# Antibody Fv design against a bacterial aspartyl protease

The binder covers a patch of loops and flanking helices on a bacterial aspartyl protease, where charged side chains mix with hydrophobic ones and exposed backbone. All structures and effects on binding described here are computed, not measured.

Target: MVILNRADQVLVERGYITEEQVRSLTLEDVLVDTGATTLCLPKEAIEQLGLKLLREVDVNTAMGVSTARIFQDAKISLLDREGTFECLELPGGKNALLGVIPLEALGIELDLQKQKLHVLPITSSDTYLTIL

Starting Fv: VH: DVQLQESGPSLVKPSQTLSLTCSVTGDSITLGQWSWIRKFPGNRLEYMGYVYQDDKALYNPSLKSRISITRDTSKNQYYLDLNSVTTEDTATYYCANKSFDYWGQGTLVTVSA VL: DIVLTQSPATLSVTPGNSVSLSCRASQSVSFYLHWYQQKSHESPRLLIKYAKTLESGIPSRFRGRGRGTRFRLSINSVETEDFGMYFCQQDDDYLPTFGGGTKLEIK

Predicted starting complex, target first:
Amino acid sequence: MVILNRADQVLVERGYITEEQVRSLTLEDVLVDTGATTLCLPKEAIEQLGLKLLREVDVNTAMGVSTARIFQDAKISLLDREGTFECLELPGGKNALLGVIPLEALGIELDLQKQKLHVLPITSSDTYLTIL
Amino acid sequence: DVQLQESGPSLVKPSQTLSLTCSVTGDSITLGQWSWIRKFPGNRLEYMGYVYQDDKALYNPSLKSRISITRDTSKNQYYLDLNSVTTEDTATYYCANKSFDYWGQGTLVTVSA
Amino acid sequence: DIVLTQSPATLSVTPGNSVSLSCRASQSVSFYLHWYQQKSHESPRLLIKYAKTLESGIPSRFRGRGRGTRFRLSINSVETEDFGMYFCQQDDDYLPTFGGGTKLEIK
């Protein structure tokens, strides 16, 4: 899955930066999570992309109240489909989570009939759609 | 803990190139955005530019023809080169990370004949 | 280019009193405004991020507020260690810009 900073593309259109200066990265391990609503990205990916903070929300955890952060302008490309989304910051880890909103917006369907769940086939083997 | 340290000459003659090094410890410069900022006499701060992944850089347009920011990830260092300096380039020069929560101590560079 | 105008340029205060510093942006920066303290011969120190969020290790007597074009930094019961320069900085547009600073000095 390719992700780029859509706000940087706007700066290209306005003549402030070049196409080569648009911040982007490729994530190879993307988890499809139909139990999740949004796109979720690791903190390190958000920092590398330079995505802007959109808002913060408080969450209750077993360790007490914590803050979750939502970032904007993540433009993702997957299976020749593109879309721009808000994303929830994951405090750690290396994997992106692709929830229901980005799946539906990209027009990507699950193939449950093959029992291998070949939705978003990143490898040559089975892909599993499992809630964490 | 992340630490940044500027090094280079404290005196540069007009028309010469000002060259500074930022040495980073406690984090790798391979990822992220690594900046140069300067403070003029009279306390005005100016953002100069940054270097980021794949040795790409973004510069303040007011400096674009004179500035170069580069890095050497094997030494965990990044560099400022400012060409054709004048006395108006006399300032304290700082290196800092993307979020400006880590700054070097600053180095005063005087441009004088 | 987003211009940040800080006022007053100098603010004299007796320790124990409270103060408020102003930063005005030439156009909306939403909440992408940050506050720094700089004492003589020291580097800038980040105090407040995103207009209101206090950085770790910064005393609770510091408070930021504002959105859009008008921002304030308040210091409740100023201590002798608080004297120095205060800068606002935005990163909503293309490149960061800084305000001209407010000098907080002992009355």
């Amino acid at each position: 899955m390719v992700i780029l900073n859509r706000a940087d593309q706007v700066l290209v259109e306005r003549g402030y930066i070049t196409e080569e200066q648009v911040r982007s990265l490729t994530l190879e391990d993307v988890l499809v999570d139909t139990g999740a609503t949004t796109l979720c990205l690791p903190k390190e990916a958000i920092e590398q992309l330079g995505l802007k903070l959109l808002r913060e929300v408080d969450v209750n955890t077993a360790m007490g109240v914590s803050t979750a952060r939502i970032f904007q302008d993540a433009k993702i490309s997957l299976l020749d489909r593109e879309g721009t989304f808000e994303c929830l910051e994951l405090p750690g880890g290396k994997n992106a989570l692709l929830g229901v909103i980005p799946l539906e917006a990209l027009g990507i369907e699950l193939d449950l009939q093959k029992q291998k769940l070949h939705v978003l086939p990143i490898t040559s083997s089975d892909t599993y759609l499992t809630i964490l | 803990d992340v630490q940044l340290q500027e090094s280079g000459p404290s005196l540069v003659k007009p028309s010469q190139t000002l060259s500074l090094t930022c040495s980073v410890t406690g984090d790798s410069i391979t990822l992220g955005q690594w900046s140069w900022i300067r403070k003029f006499p009279g306390n005005r701060l100016e953002y100069m530019g940054y270097v980021y992944q794949d040795d790409k850089a973004l510069y303040n347009p007011s400096l674009k023809s004179r500035i170069s920011i580069t890095r050497d990830t094997s030494k965990n260092q990044y560099y400022l080169d400012l060409n054709s300096v004048t006395t108006e380039d006399t300032a304290t020069y700082y290196c800092a990370n993307k979020s400006f929560d880590y700054w070097g101590q600053g180095t005063l560079v005087t441009v004088s004949a | 280019d987003i211009v940040l105008t800080q006022s007053p340029a100098t603010l004299s205060v007796t320790p124990g009193n409270s103060v408020s510093l102003s930063c005005r942006a030439s156009q909306s920066v939403s909440f992408y405004l940050h506050w720094y303290q700089q004492k003589s011969h020291e580097s800038p120190r980040l105090l407040i991020k995103y207009a209101k969020t206090l950085e770790s290790g910064i005393p609770s007597r510091f408070r930021g507020r504002g959105r859009g074009t008008r921002f304030r930094l308040s210091i409740n019961s100023v201590e002798t260690e608080d004297f120095g320069m205060y800068f606002c900085q935005q990163d909503d547009d293309y490149l960061p810009t800084f305000g001209g600073g407010t000098k907080l000095e002992i009355k």

Numbering is sequential along each chain. The heavy chain initially sits over target Glu20, Gln21, Arg23 and Gln48. The light chain covers target Lys52 to Leu54, while its Tyr94 rests against target Leu11, Tyr16 and Ile17. The starting design serves as the current lead until a mutant improves on it.

## 1. Heavy-chain 58, light-chain 32 and 92

This mutant has tyrosine in place of heavy-chain Leu58, phenylalanine in place of light-chain Tyr32 and glycine in place of light-chain Asp92. Set against the current lead, it is predicted to be a much weaker binder.

No reliable pose emerges. In the lead, Leu58 only grazes the target, but Tyr32 packs against target Lys52 and Leu53 and hydrogen-bonds to Gln72 and the Leu53 backbone. Asp92 forms a salt bridge with target Lys52. Losing the hydroxyl and carboxylate plausibly hurts, though no mutation is isolated.

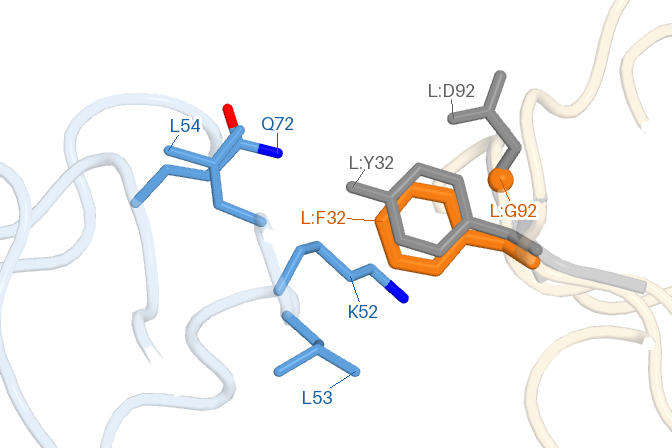
Light-chain Phe32 and Gly92 near target Lys52, Leu53 and Gln72, with old side chains gray, new ones orange and target residues blue. These views use one predicted model apiece and draw its polar contacts as dashes; a bond that most other predictions lack is treated as absent in the text.

## 2. Heavy-chain 52

If the binder is given lysine in place of heavy-chain Tyr52, it will likely bind far worse.

This CDR-H2 tyrosine lies against target Arg23 and hydrogen-bonds to the Gln21 backbone. The mutant cannot be placed confidently, perhaps because a positive charge replaces a ring suited to arginine.

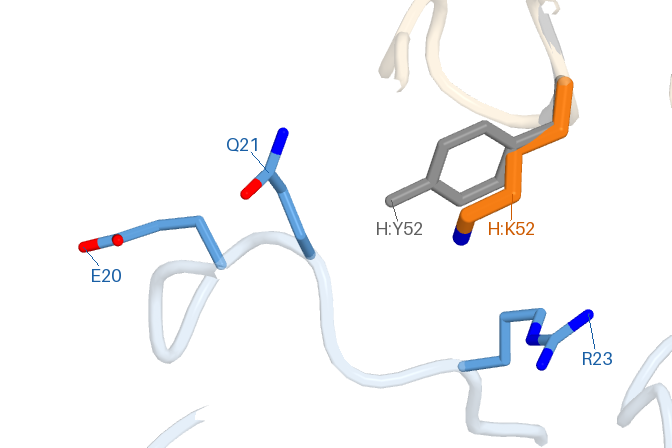
Lysine in place of heavy-chain Tyr52, overlaid on the lead's pose beside target Gln21 and Arg23.

## 3. Heavy-chain 98, 99 and 100

Once heavy-chain CDR-H3 has tyrosine in place of Lys98, arginine in place of Ser99 and leucine in place of Phe100, the predicted interaction is strengthened.

Lys98 puts a like charge near target Arg23, whereas Tyr98 hydrogen-bonds to it. Arg99 bonds to the target Leu51 backbone, where serine has no steady contact. Position 100 has none before or after. Heavy-chain Gln33 also gains packing against target Arg23, and heavy-chain Gln53 a bond to the target Ser24 backbone. Relieved repulsion and new bonds may both contribute. All three mutations enter the current lead.

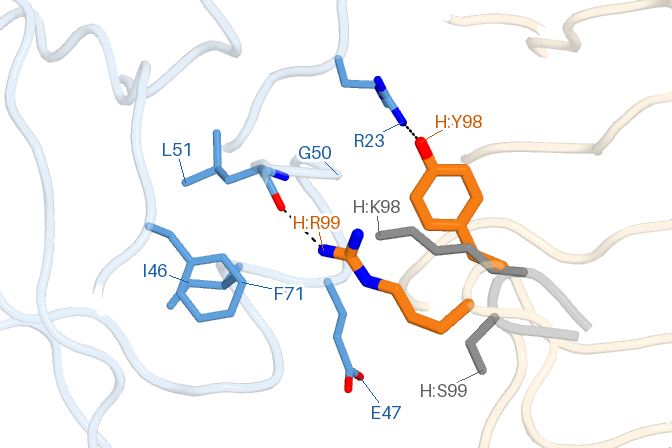
Heavy-chain Tyr98 and Arg99 with target Arg23 and Leu51.

## 4. Light-chain 31

With serine in place of light-chain Phe31, binding is presumably much reduced.

The CDR-L1 ring packs against target Leu53, and the mutant finds no dependable pose. Serine is probably too small and polar to cover that leucine.

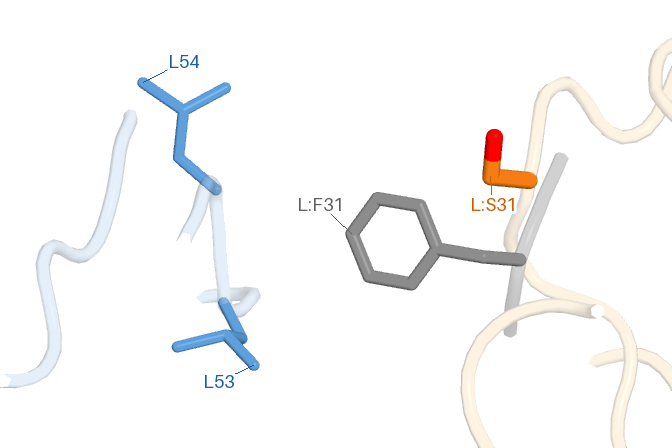
Serine in place of light-chain Phe31, near target Leu53 and Leu54.

## 5. Heavy-chain 30, 50 and 99

This mutant adds three heavy-chain mutations to the current lead: valine in place of Thr30, tryptophan in place of Tyr50 and glutamate in place of Arg99. It is by far the weaker binder in the prediction.

Its placement is uncertain. Thr30 has no steady contact in the lead, and Tyr50 just brushes target Arg23. Glutamate cannot donate Arg99's hydrogen bond to the target Leu51 backbone, but the other mutations may share the blame.

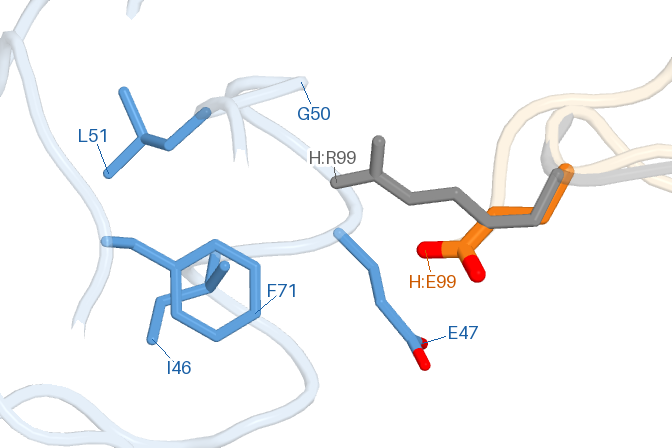
Glutamate in place of heavy-chain Arg99, near target Glu47 and Leu51.

## 6. Heavy-chain 33

The mutant with valine in place of heavy-chain Gln33 is modelled as a much weaker binder than the current lead.

From CDR-H1, Gln33 packs against target Arg23 and hydrogen-bonds to the backbone of Glu47 and Gln48. Valine lacks both the reach and the amide, which may explain why no convincing complex forms.

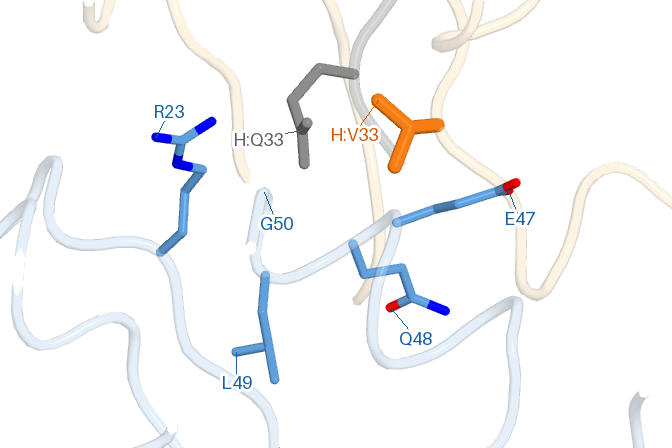
Valine in place of heavy-chain Gln33, near target Arg23, Glu47 and Gln48.

## 7. Heavy-chain 99

Given leucine in place of heavy-chain Arg99, the binder will likely bind far worse.

The bond to the target Leu51 backbone is no longer possible, and the pose becomes unreliable. This single mutation shows that the lead depends on Arg99, probably as a long hydrogen-bond donor.

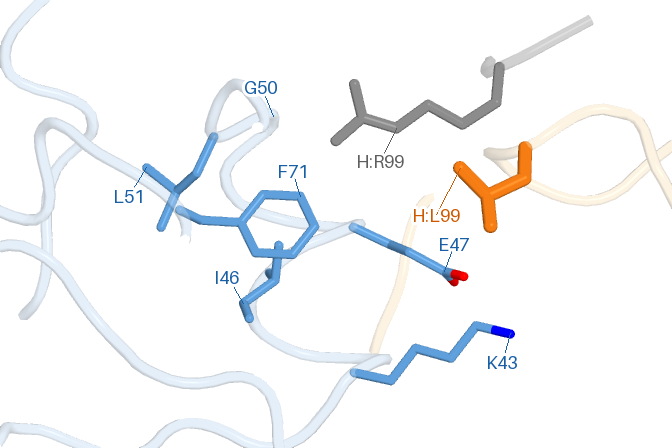
Leucine in place of heavy-chain Arg99, near target Glu47, Gly50 and Leu51.

## 8. Heavy-chain 33

Once glutamate stands in place of heavy-chain Gln33, the computed interaction is severely undermined.

No trustworthy pose results. Glutamate keeps glutamine's length and could pair with target Arg23, but cannot donate to the backbone carbonyls of Glu47 and Gln48. Together with valine, it suggests that the amide matters.

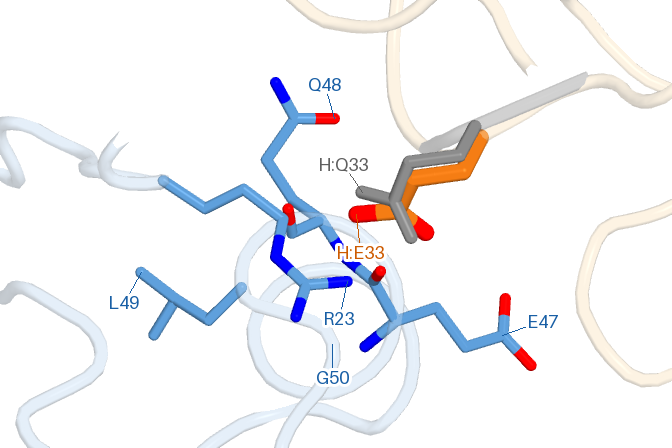
Glutamate in place of heavy-chain Gln33, overlaid on the lead's pose near target Arg23, Glu47 and Gln48.

## 9. Light-chain 50

With arginine in place of light-chain Tyr50, binding is presumably maintained at about the same level.

Arginine keeps this CDR-L2 position's packing against target Leu53 and adds a salt bridge to Glu56. Light-chain Asp93 also pairs with target Arg14. However, light-chain Phe31 loses its packing on target Leu53, as does heavy-chain Lys56 on target Glu20. Gains and losses may cancel, and the lead keeps tyrosine.

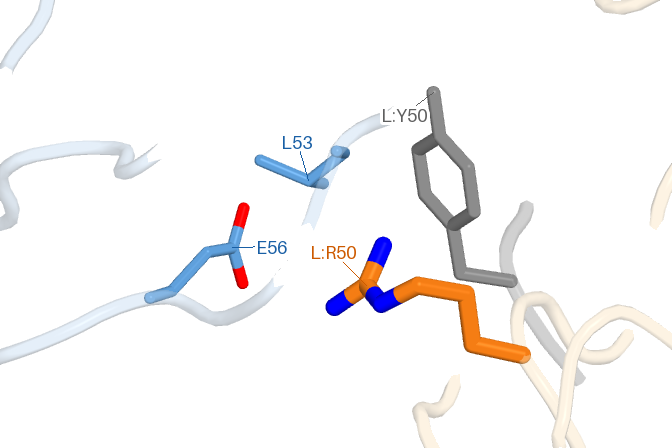
Arginine in place of light-chain Tyr50, with target Leu53 and Glu56.

## 10. Heavy-chain 52

Built from the current lead, the mutant with arginine in place of heavy-chain Tyr52 is expected to be much the weaker binder.

The ring against target Arg23 is gone, and the pose is uncertain. As with lysine, ring loss and charge repulsion are both plausible causes.

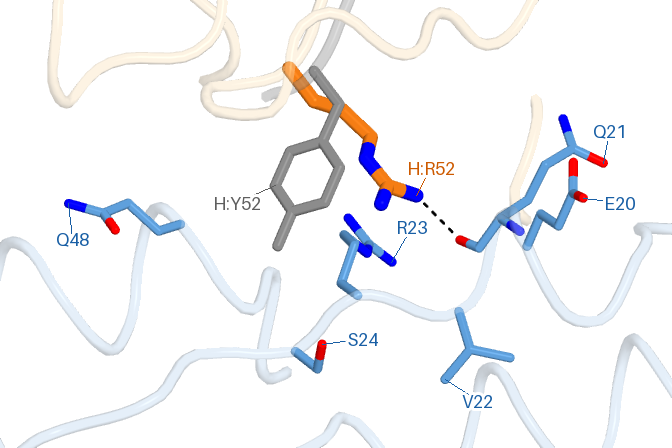
Arginine in place of heavy-chain Tyr52, near target Gln21 and Arg23.

## 11. Heavy-chain 55

The mutant with asparagine in place of heavy-chain Asp55 is predicted to be a stronger binder than the current lead.

Neither side chain steadily touches the target, and heavy-chain Lys56 loses its packing on target Glu20, so contacts do not explain the gain. Asn55 is carried forward.

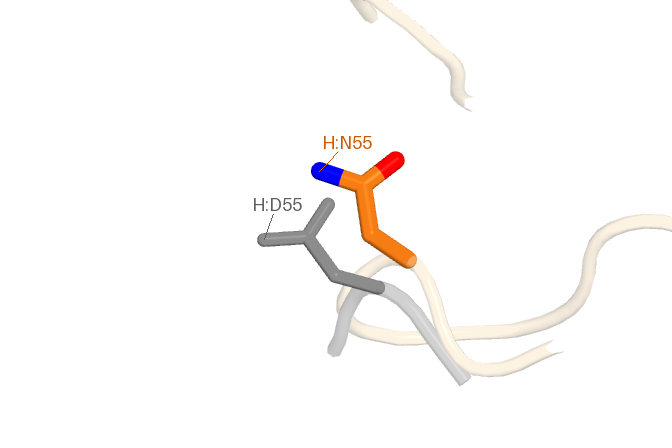
Asparagine in place of heavy-chain Asp55, with no target residue close enough to draw.

## 12. Light-chain 50

If given phenylalanine in place of light-chain Tyr50, the binder will likely bind far worse.

No credible pose is found, although tyrosine's only evident contact is packing against target Leu53. Since arginine is tolerated, a polar tip may matter, but the contacts do not show why.

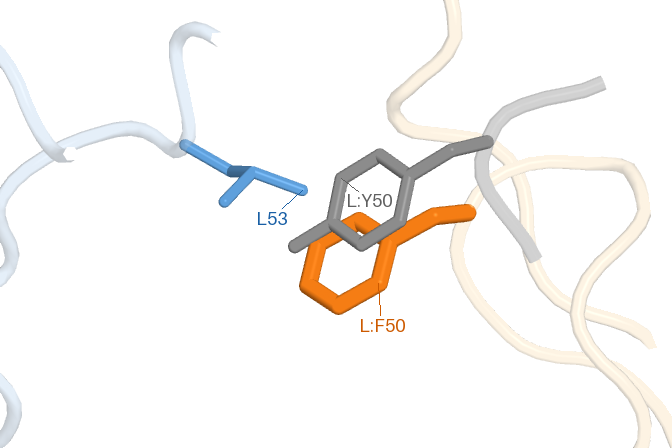
Phenylalanine in place of light-chain Tyr50, beside target Leu53.

## 13. Heavy-chain 58

Once valine stands in place of heavy-chain Leu58, the modelled interaction is strengthened.

Leucine packs against target Ile17, while valine packs against both Ile17 and Gln21. The smaller side chain may let CDR-H2 settle closer, although a backbone bond from heavy-chain Gly32 to target Gln48 disappears. Val58 joins the current lead.

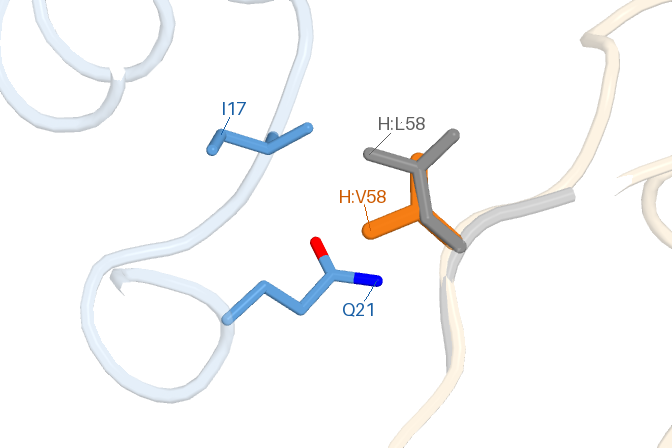
Valine in place of heavy-chain Leu58, with target Ile17 and Gln21.

## 14. Heavy-chain 58

With tyrosine in place of heavy-chain Val58, binding is presumably much reduced.

Tyrosine keeps the contact with target Ile17 but loses Gln21. The heavy-chain Gly32 bond and Lys56 packing return, while the lead's salt bridge between light-chain Asp93 and target Arg14 breaks. The bulky ring probably shifts how the Fv sits.

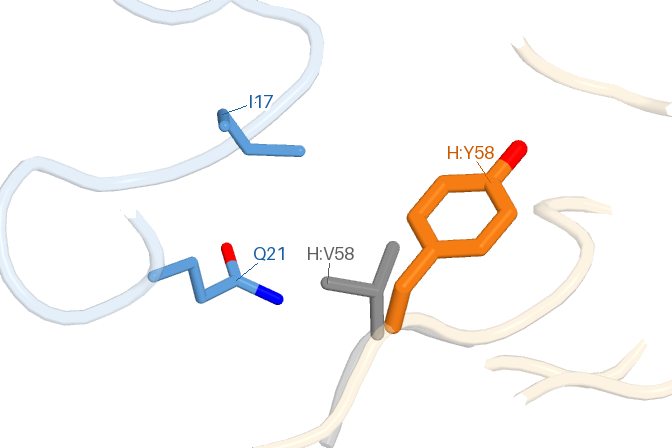
Tyrosine in place of heavy-chain Val58, with target Ile17 and Gln21.

## What this target wants

The best design is mutant 13, carrying heavy-chain Asn55, Val58, Tyr98, Arg99 and Leu100 with the original light chain. It has a confidently modelled interface and is predicted to bind far better than the start.

Final Fv: VH: DVQLQESGPSLVKPSQTLSLTCSVTGDSITLGQWSWIRKFPGNRLEYMGYVYQDNKAVYNPSLKSRISITRDTSKNQYYLDLNSVTTEDTATYYCANYRLDYWGQGTLVTVSA VL: DIVLTQSPATLSVTPGNSVSLSCRASQSVSFYLHWYQQKSHESPRLLIKYAKTLESGIPSRFRGRGRGTRFRLSINSVETEDFGMYFCQQDDDYLPTFGGGTKLEIK

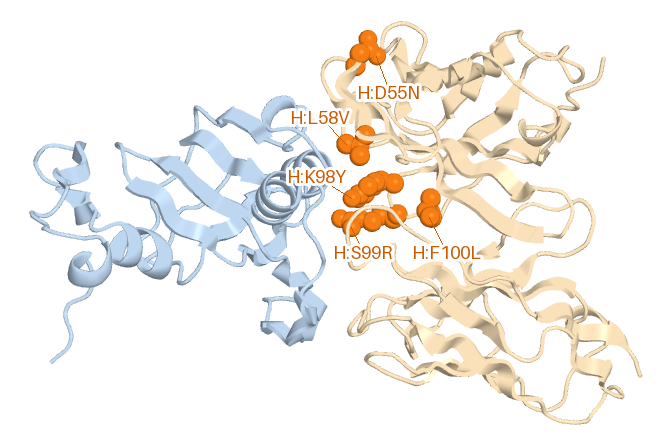
The final complex, with the target pale blue, the binder pale orange and mutated side chains as orange spheres.

Around target Arg23, the predictions favor neutral, hydrogen-bonding partners: heavy-chain Gln33, Tyr52 and Tyr98. They also favor donors that reach the target backbone, with heavy-chain Gln33 serving Glu47 and Gln48, and heavy-chain Arg99 serving Leu51. Heavy-chain 58 suits a compact hydrophobe, and heavy-chain 55 prefers asparagine to aspartate.

On the light chain, Tyr32 and Asp92 hold target Lys52, Asp93 pairs with target Arg14, and Tyr94 covers target Leu11 and Tyr16, though none is tested alone. Position 50 takes tyrosine or arginine against target Leu53. Phe31 is worth keeping, despite having no steady contact in the final model.

The predictions argue against positive charge at heavy-chain 52, losing the donors at heavy-chain 33 and 99, a bulky ring at heavy-chain 58, serine at light-chain 31 and phenylalanine at light-chain 50.